# Mutations in an antibody Fv modelled against a Roseobacteraceae phosphopantetheine attachment site

Target, a phosphopantetheine attachment site protein from Roseobacteraceae: MADTAQLAEKILEFLRDEIDDEDVALDAQTALFSDGLIDSFAMAGLIEFLEEETGKTIAQSDVVLENFDSIEKIVAFLSQD

Starting Fv: VH: QVQLVQSGAEVKKPGSSVKVSCKASGGNFVAYPHSWVRQAPGQGLEWMGWIIPFFGTANYAQKFQGRVIITADESSNTAYMELNSLKSEDTAVYYCAKRQYIRDSDGGPRYVMVIAIWGQGTMVTVSS VL: DIVLTQTPLSLPVSLGDQASISCRSSQSVEDSSRNSYVHWYLQKPGQSPKLLIYKVSQRMSGVPDRFSGSGSGTDFTLKISRVEAEDLGVYFCSQLDPSRRSTFGAGTKLELK

Co-folded model of the target and the binder:
Amino acid sequence: MADTAQLAEKILEFLRDEIDDEDVALDAQTALFSDGLIDSFAMAGLIEFLEEETGKTIAQSDVVLENFDSIEKIVAFLSQD
Amino acid sequence: QVQLVQSGAEVKKPGSSVKVSCKASGGNFVAYPHSWVRQAPGQGLEWMGWIIPFFGTANYAQKFQGRVIITADESSNTAYMELNSLKSEDTAVYYCAKRQYIRDSDGGPRYVMVIAIWGQGTMVTVSS
Amino acid sequence: DIVLTQTPLSLPVSLGDQASISCRSSQSVEDSSRNSYVHWYLQKPGQSPKLLIYKVSQRMSGVPDRFSGSGSGTDFTLKISRVEAEDLGVYFCSQLDPSRRSTFGAGTKLELK
Repeated sequence: MADTAQLAEKILEFLRDEIDDEDVALDAQTALFSDGLIDSFAMAGLIEFLEEETGKTIAQSDVVLENFDSIEKIVAFLSQD
Repeated sequence: QVQLVQSGAEVKKPGSSVKVSCKASGGNFVAYPHSWVRQAPGQGLEWMGWIIPFFGTANYAQKFQGRVIITADESSNTAYMELNSLKSEDTAVYYCAKRQYIRDSDGGPRYVMVIAIWGQGTMVTVSS
Repeated sequence: DIVLTQTPLSLPVSLGDQASISCRSSQSVEDSSRNSYVHWYLQKPGQSPKLLIYKVSQRMSGVPDRFSGSGSGTDFTLKISRVEAEDLGVYFCSQLDPSRRSTFGAGTKLELK
């Protein structure tokens, strides 16, 4: 419970730095890549950040929008297993 | 660990096309930008463009817009650069390169994105 | 587009000399946090470029401490405190701008007198 909330907050902080626009609303359901909010260039950085924060390895086959297109989806994906 | 291995040298005539391949081994291929950089003999480095295989859309330097096509094949972890309408001034070594994030040496939370992993280069010679 | 101007283009040295290479950008490369994403590469004959220093002053793993980088704003410097034979080659500065474009300086050839 607390670990997923902490992860979500860290992801939000990472994404705030990437967006560099204080006026953009960003919550757990906000579409990140499919709506173009986050530069496609940031995908690699996000994966590096997530692997370090969780100690997990993200397989190439798991890099799909269903897992990565919102904070909620990312946390759900990384909370499996 | 991550290695980029490029196709072999090519000799081409003006007006033809060349397609250089770059096979990645190790690491995550689909999420990372794959860049192409060339170097004419005795000259500096010239960035051509990049692709992120997951998104499939390439981005090109203005100079090459309309002549270069950058693609990726996820099933073989291979990126391609095709340069059309070749001229003698296109004689160069063509490098594929992968950008990566590097953690700051001071242990801070920030990562820095740099071009850090390079293929061995592919010499393309355009002559009549 | 940002232009990186390196000086000198050729730098003859004796082994053991100190070497200093300048890279000047046509406009500031600082982000809002005053970080500059200027990097230094060494290319030896017949080889691909190798990253030495990133983000102005950060040495890559395995790069000796005789290499140091400094600078801010538009002016950046690479120094080698005591040149060794393995340091010879062409040095490039580069930058990655926020619009995802890279640019490179023309290079500085470090060579024996």

The site centred on a helical stretch of the target, where Phe41, Met43 and Ala44, together with nearby Val63, formed a hydrophobic patch bordered by Asp39, Glu48, Glu52 and Gln60. The heavy chain supplied most of the starting contacts.

All structures and binding outcomes were computed rather than measured. Numbering is sequential along each chain, and the parent sequence means the best design at that point.

## Design 1

The heavy chain received methionine in place of Phe29, glycine in place of Ala31 and histidine in place of Arg103. The phenylalanine backbone had hydrogen-bonded to target Gln60, the alanine had grazed the hydrophobic patch, and the arginine had salt-bridged target Glu52. The variant was predicted to engage the target less strongly than the parent sequence. The pose changed and none of the new residues held a contact, suggesting lost anchoring.

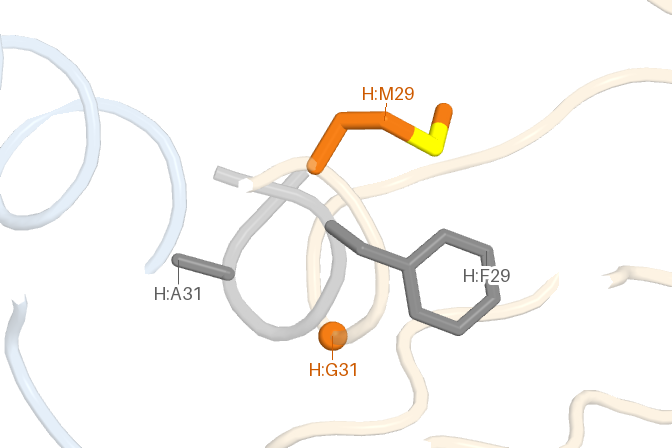
Heavy-chain Met29 and Gly31 are shown with the parent overlaid on the new pose (old side chains gray, new orange; target residues, blue elsewhere, are too distant to draw). Throughout, dashed lines are the polar contacts of just the one model drawn; the text goes by what most predictions agree on, which may be fewer bonds.

## Design 2

Proline in place of heavy-chain Phe29 accompanied glutamate in place of heavy-chain Tyr111, altering the hydrogen-bond partners of target Gln60 and Glu52, respectively. Predicted binding was far inferior to that of the parent sequence. No reliable pose emerged; proline may have constrained its loop, or glutamate may have repelled the acidic surface.

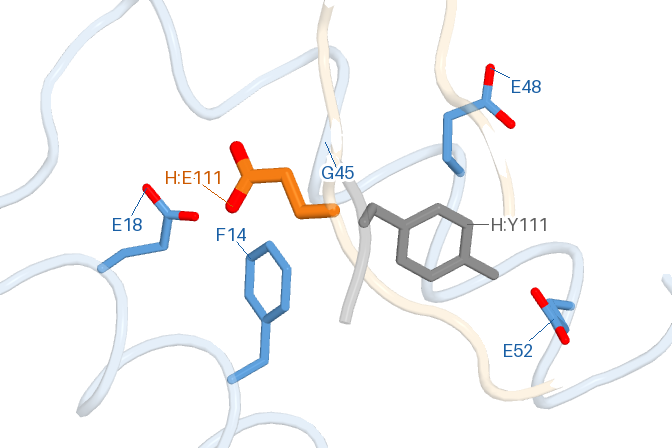
Heavy-chain Glu111 is overlaid on the parent pose with target Phe14, Glu18, Glu48 and Glu52.

## Design 3

Histidine was introduced in place of heavy-chain Tyr101, which had rested against target Ala44 and Gly45. The mutation hurt predicted binding. Histidine kept those contacts, reached target Glu48 and hydrogen-bonded to the target Gly45 backbone. These contacts did not explain the loss, although the position may prefer a more hydrophobic side chain.

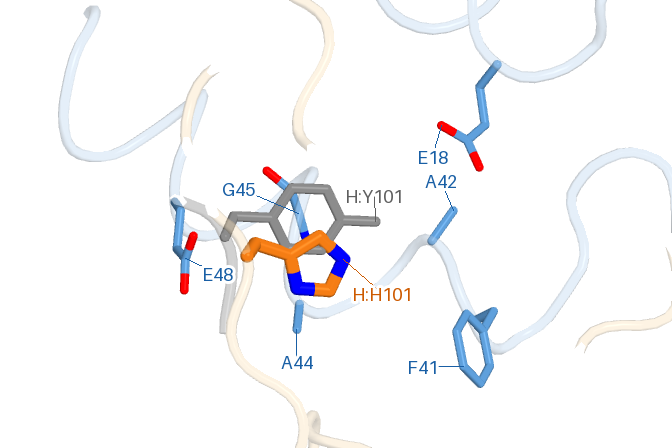
Heavy-chain His101 is shown with target Ala44, Gly45 and Glu48.

## Design 4

The heavy chain received phenylalanine in place of Tyr32, tyrosine in place of Phe55 and serine in place of Arg110. Heavy-chain Tyr32 had touched target Ala44 and hydrogen-bonded to Glu48, heavy-chain Phe55 had covered target Phe33, Ser40 and Met43, and the arginine had no stable partner. Modelled binding deteriorated sharply. The complex could not be placed reliably, perhaps because one hydroxyl was removed from a hydrogen bond and another added beside nonpolar groups.

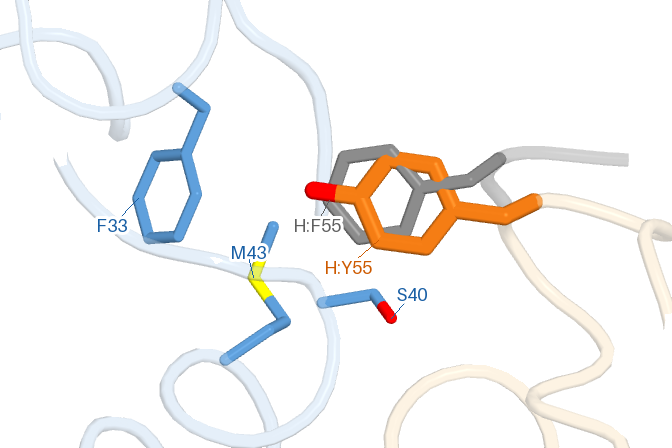
Heavy-chain Tyr55 is shown with target Phe33, Ser40 and Met43.

## Design 5

This design combined serine in place of heavy-chain Val30, valine in place of heavy-chain Phe54 and isoleucine in place of light-chain Arg100. On the target, the originals had respectively contacted Gln60 and Val63; Met43, Val63, Val64 and Leu65; and Asp39 and Phe41. The combination was a large loss for predicted binding. No dependable pose remained, possibly because two smaller side chains left target Val63 poorly covered.

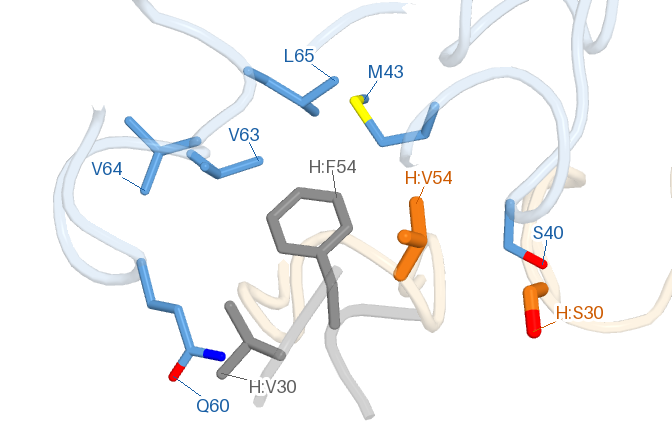
Heavy-chain Ser30 and Val54 are shown with target Met43, Gln60 and Val63.

## Design 6

Valine in place of heavy-chain Trp50 and histidine in place of heavy-chain Phe55 joined isoleucine in place of light-chain Arg100. The tryptophan and arginine had both touched target Phe41, and the phenylalanine target Phe33, Ser40 and Met43. With these mutations, predicted affinity fell steeply. The pose was unresolved; loss of large hydrophobic rings was a plausible cause, but no mutation was isolated.

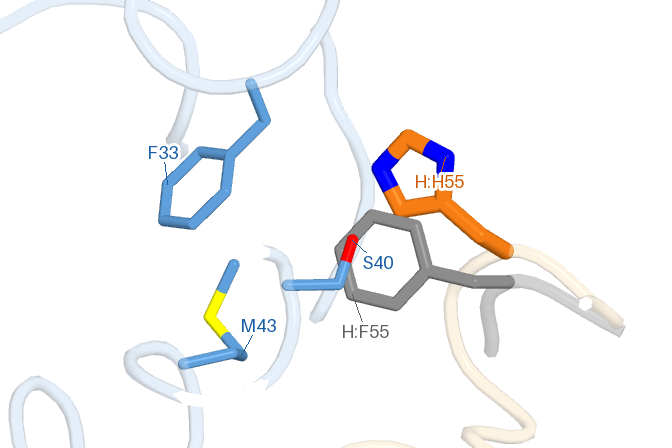
Heavy-chain His55 is shown with target Phe33, Ser40 and Met43.

## Design 7

The heavy chain received asparagine in place of Gly27, which had brushed target Gln60, and valine in place of Phe55, a partner of target Met43. The variant was predicted to engage the target far less strongly than the parent sequence. It adopted no convincing pose. Valine may have been too short, or the loop may have needed glycine's flexibility.

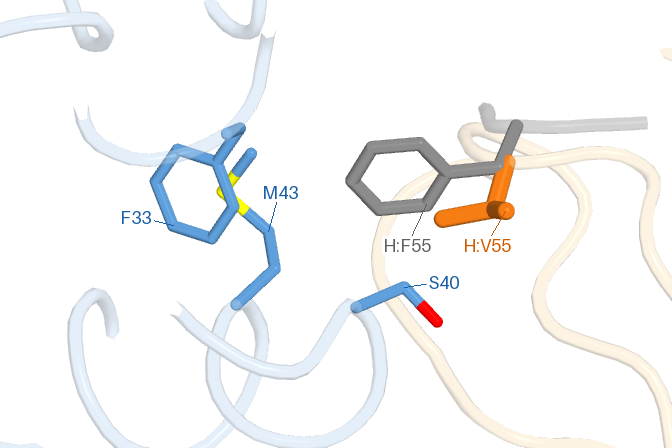
Heavy-chain Val55 is overlaid on the parent pose with target Phe33, Ser40 and Met43.

## Design 8

Isoleucine in place of heavy-chain Ala31 accompanied leucine in place of heavy-chain Tyr101. The alanine had scarcely reached target Met43, Ala44, Ile47 and Val63, while the tyrosine had lain against target Ala44 and Gly45. Predicted binding was superior, and this became the parent sequence. Isoleucine packed against the residues alanine had only grazed, and leucine met target Ala44 and Glu48. Better filling of the hydrophobic patch probably contributed, although the mutations were not separated.

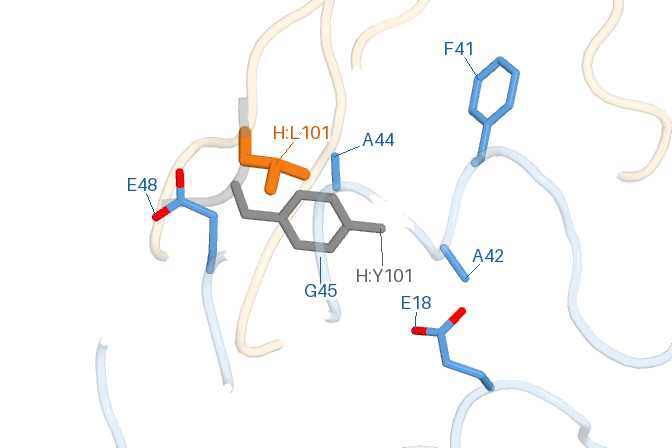
Heavy-chain Leu101 is shown with target Ala44, Gly45 and Glu48.

## Design 9

Histidine was introduced in place of heavy-chain Phe54, which had contacted target Met43, Val63, Val64 and Leu65. The mutation helped predicted binding and was carried forward. In a shifted pose, histidine lay against target Gln60 and Val63 and hydrogen-bonded to the latter's backbone, suggesting that a polar ring suited this loop. Heavy-chain Asn28 left target Gln60 and gained hydrogen bonds to target Glu51 and the Ile58 backbone.

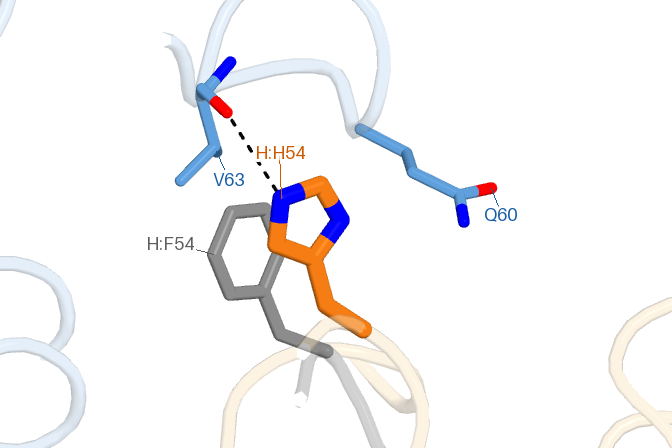
Heavy-chain His54 is shown with target Gln60 and Val63, with the parent overlaid on the new pose.

## Design 10

The heavy chain received tyrosine in place of Pro33, which had touched target Phe41, and leucine in place of Phe55, which had touched target Ser40 and Met43. Modelled binding deteriorated greatly against the parent sequence. Tyrosine retained target Phe41, but leucine lost target Met43, and heavy-chain Ile31 lost target Ala44 and Ile47. Either mutation may have disturbed the hydrophobic packing.

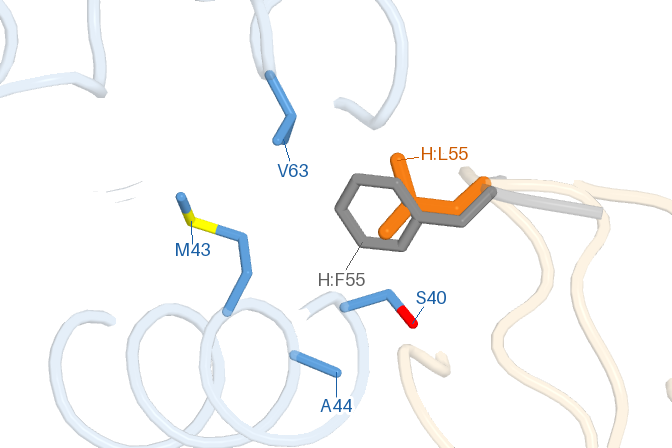
Heavy-chain Leu55 is shown with target Ser40, Met43, Ala44 and Val63.

## Design 11

This design combined arginine in place of heavy-chain Tyr32, glutamate in place of heavy-chain Arg99 and proline in place of light-chain Asp31. The tyrosine had touched target Glu48, the original arginine had salt-bridged it and touched target Phe41, and the aspartate had faced the like charge of target Asp20. The set was roughly neutral for predicted binding and was not retained. The new arginine paired with target Glu48 and Glu51, and the like-charge contact disappeared. Lost salt bridges from heavy-chain Lys98 and Arg99 may have offset these gains.

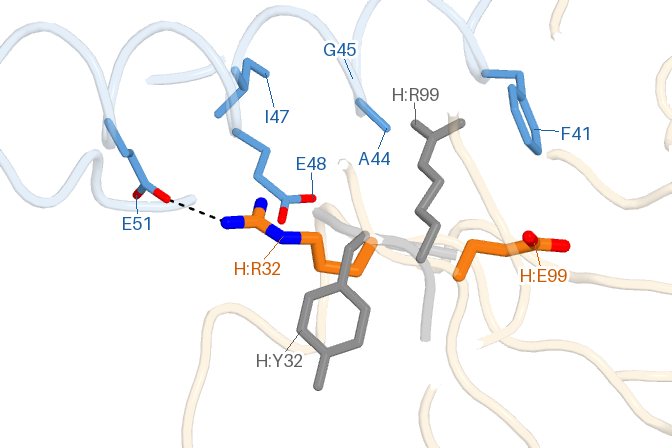
Heavy-chain Arg32 and Glu99 are shown with target Phe41, Glu48 and Glu51.

## Design 12

Leucine was introduced in place of heavy-chain Ile102, which had made no lasting target contact. Predicted affinity held about level, and the parent sequence was kept. Leucine also found no partner, which probably explained the indifference.

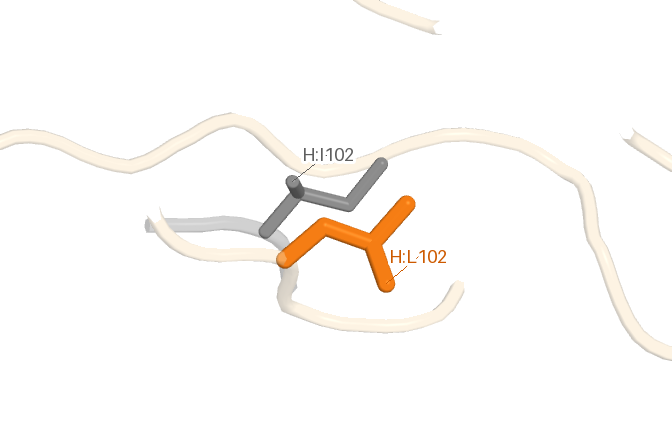
Heavy-chain Leu102 is shown, with no target residue near enough to draw.

## Design 13

The light chain received serine in place of Tyr37 and glutamine in place of Pro98; neither original had consistently touched the target. The variant was predicted to engage the target more strongly than the parent sequence and replaced it. Glutamine grazed target Asp20, serine made no stable contact, and heavy-chain Met113 reached target Phe49. These small changes did not clearly explain the gain.

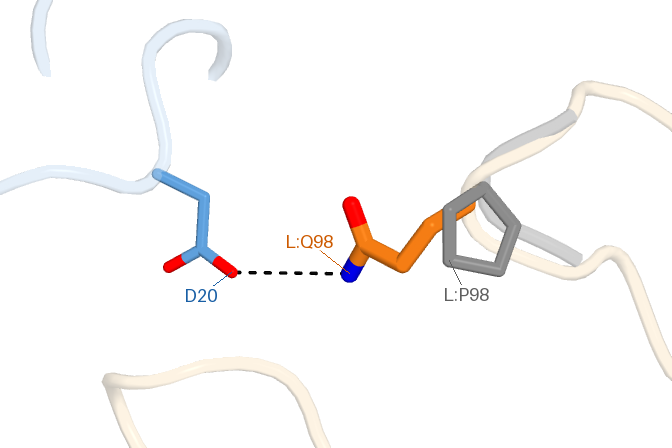
Light-chain Gln98 is shown with target Asp20.

## Design 14

The heavy chain received leucine in place of Ile31, arginine in place of Tyr32 and valine in place of Pro33. On the target, the originals had respectively contacted Ala44, Ile47 and Val63; Glu48; and Phe41. Predicted binding was superior to that of the parent sequence, and all three were retained. Leucine met target Ile47, Gln60 and Val63, arginine salt-bridged target Glu48 and Glu51, and valine kept target Phe41. Charge pairing may have helped, this time with heavy-chain Arg99 preserved, but its share was not isolated. Heavy-chain His54 lost its bond to the target Val63 backbone, so that bond appeared dispensable.

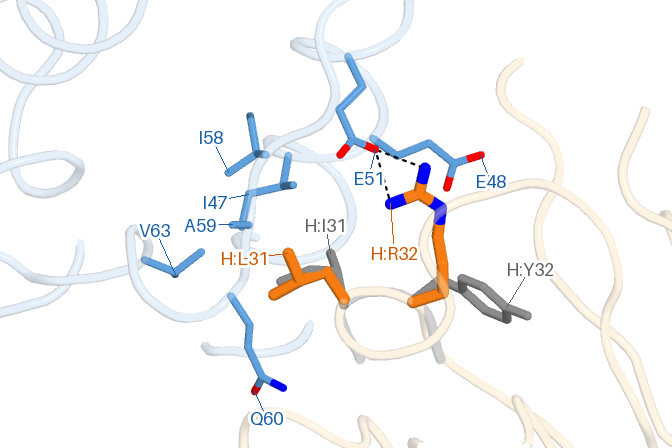
Heavy-chain Leu31 and Arg32 are shown with target Ile47, Glu48, Glu51, Gln60 and Val63.

## Design 15

Isoleucine in place of heavy-chain Leu101 accompanied glycine in place of light-chain Arg100. The leucine had contacted target Phe49 and Glu52, while the arginine had salt-bridged target Glu18 and Asp39 and touched Phe41. Predicted binding changed little, and neither mutation was kept. Isoleucine preserved its predecessor's contacts and added target Glu48, whereas glycine only brushed target Phe41. New interactions, including a hydrogen bond from heavy-chain Tyr111 to target Glu53, may have compensated for the lost salt bridges.

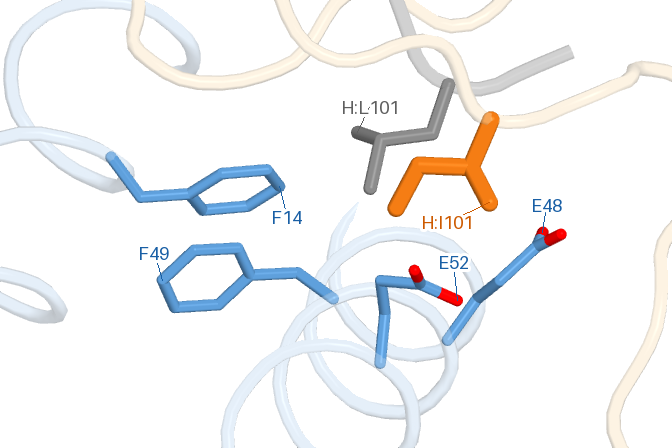
Heavy-chain Ile101 is shown with target Phe14, Glu48, Phe49 and Glu52.

## Final sequence and target preferences

Design 14 was the best overall, with predicted binding far better than at the start. It carried heavy-chain Leu31, Arg32, Val33, His54 and Leu101, and light-chain Ser37 and Gln98.

Final Fv: VH: QVQLVQSGAEVKKPGSSVKVSCKASGGNFVLRVHSWVRQAPGQGLEWMGWIIPHFGTANYAQKFQGRVIITADESSNTAYMELNSLKSEDTAVYYCAKRQLIRDSDGGPRYVMVIAIWGQGTMVTVSS VL: DIVLTQTPLSLPVSLGDQASISCRSSQSVEDSSRNSSVHWYLQKPGQSPKLLIYKVSQRMSGVPDRFSGSGSGTDFTLKISRVEAEDLGVYFCSQLDQSRRSTFGAGTKLELK

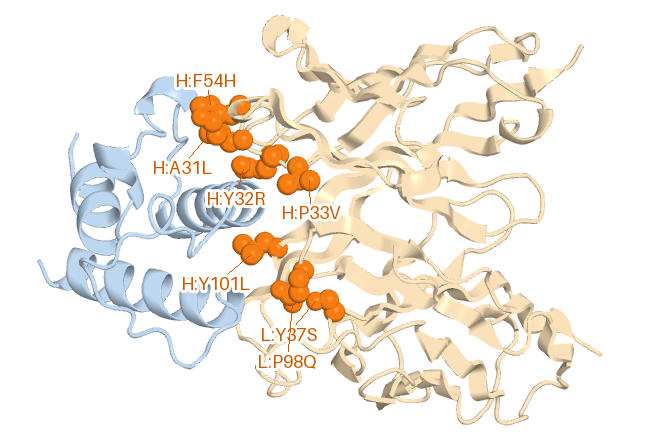
The final complex is shown with the target pale blue, the binder pale orange and the mutated side chains as orange spheres.

The predictions favored a well-filled hydrophobic centre. Target Phe41 was surrounded by heavy-chain Val33, Trp50 and Arg99 and light-chain Leu96 and Arg100. The better designs placed large aliphatic residues at heavy-chain position 31, against target Ile47 and Val63, and at heavy-chain position 101, finally against target Phe49. They also kept heavy-chain Phe55 on target Ser40 and Met43.

At the rim, the predictions favored positive or hydrogen-bonding side chains: heavy-chain Arg32 for target Glu48 and Glu51, heavy-chain Arg103 for target Glu53, and heavy-chain His54 for target Gln60. The salt bridges of light-chain Arg100 appeared replaceable.

The predictions disfavored histidine at heavy-chain position 101. Every design that replaced heavy-chain Phe55 fared far worse, and both that replaced heavy-chain Phe29 also lost ground, as did the one placing glutamate at heavy-chain position 111 near the acidic rim. These last changes always came with other mutations, so their individual costs remained uncertain.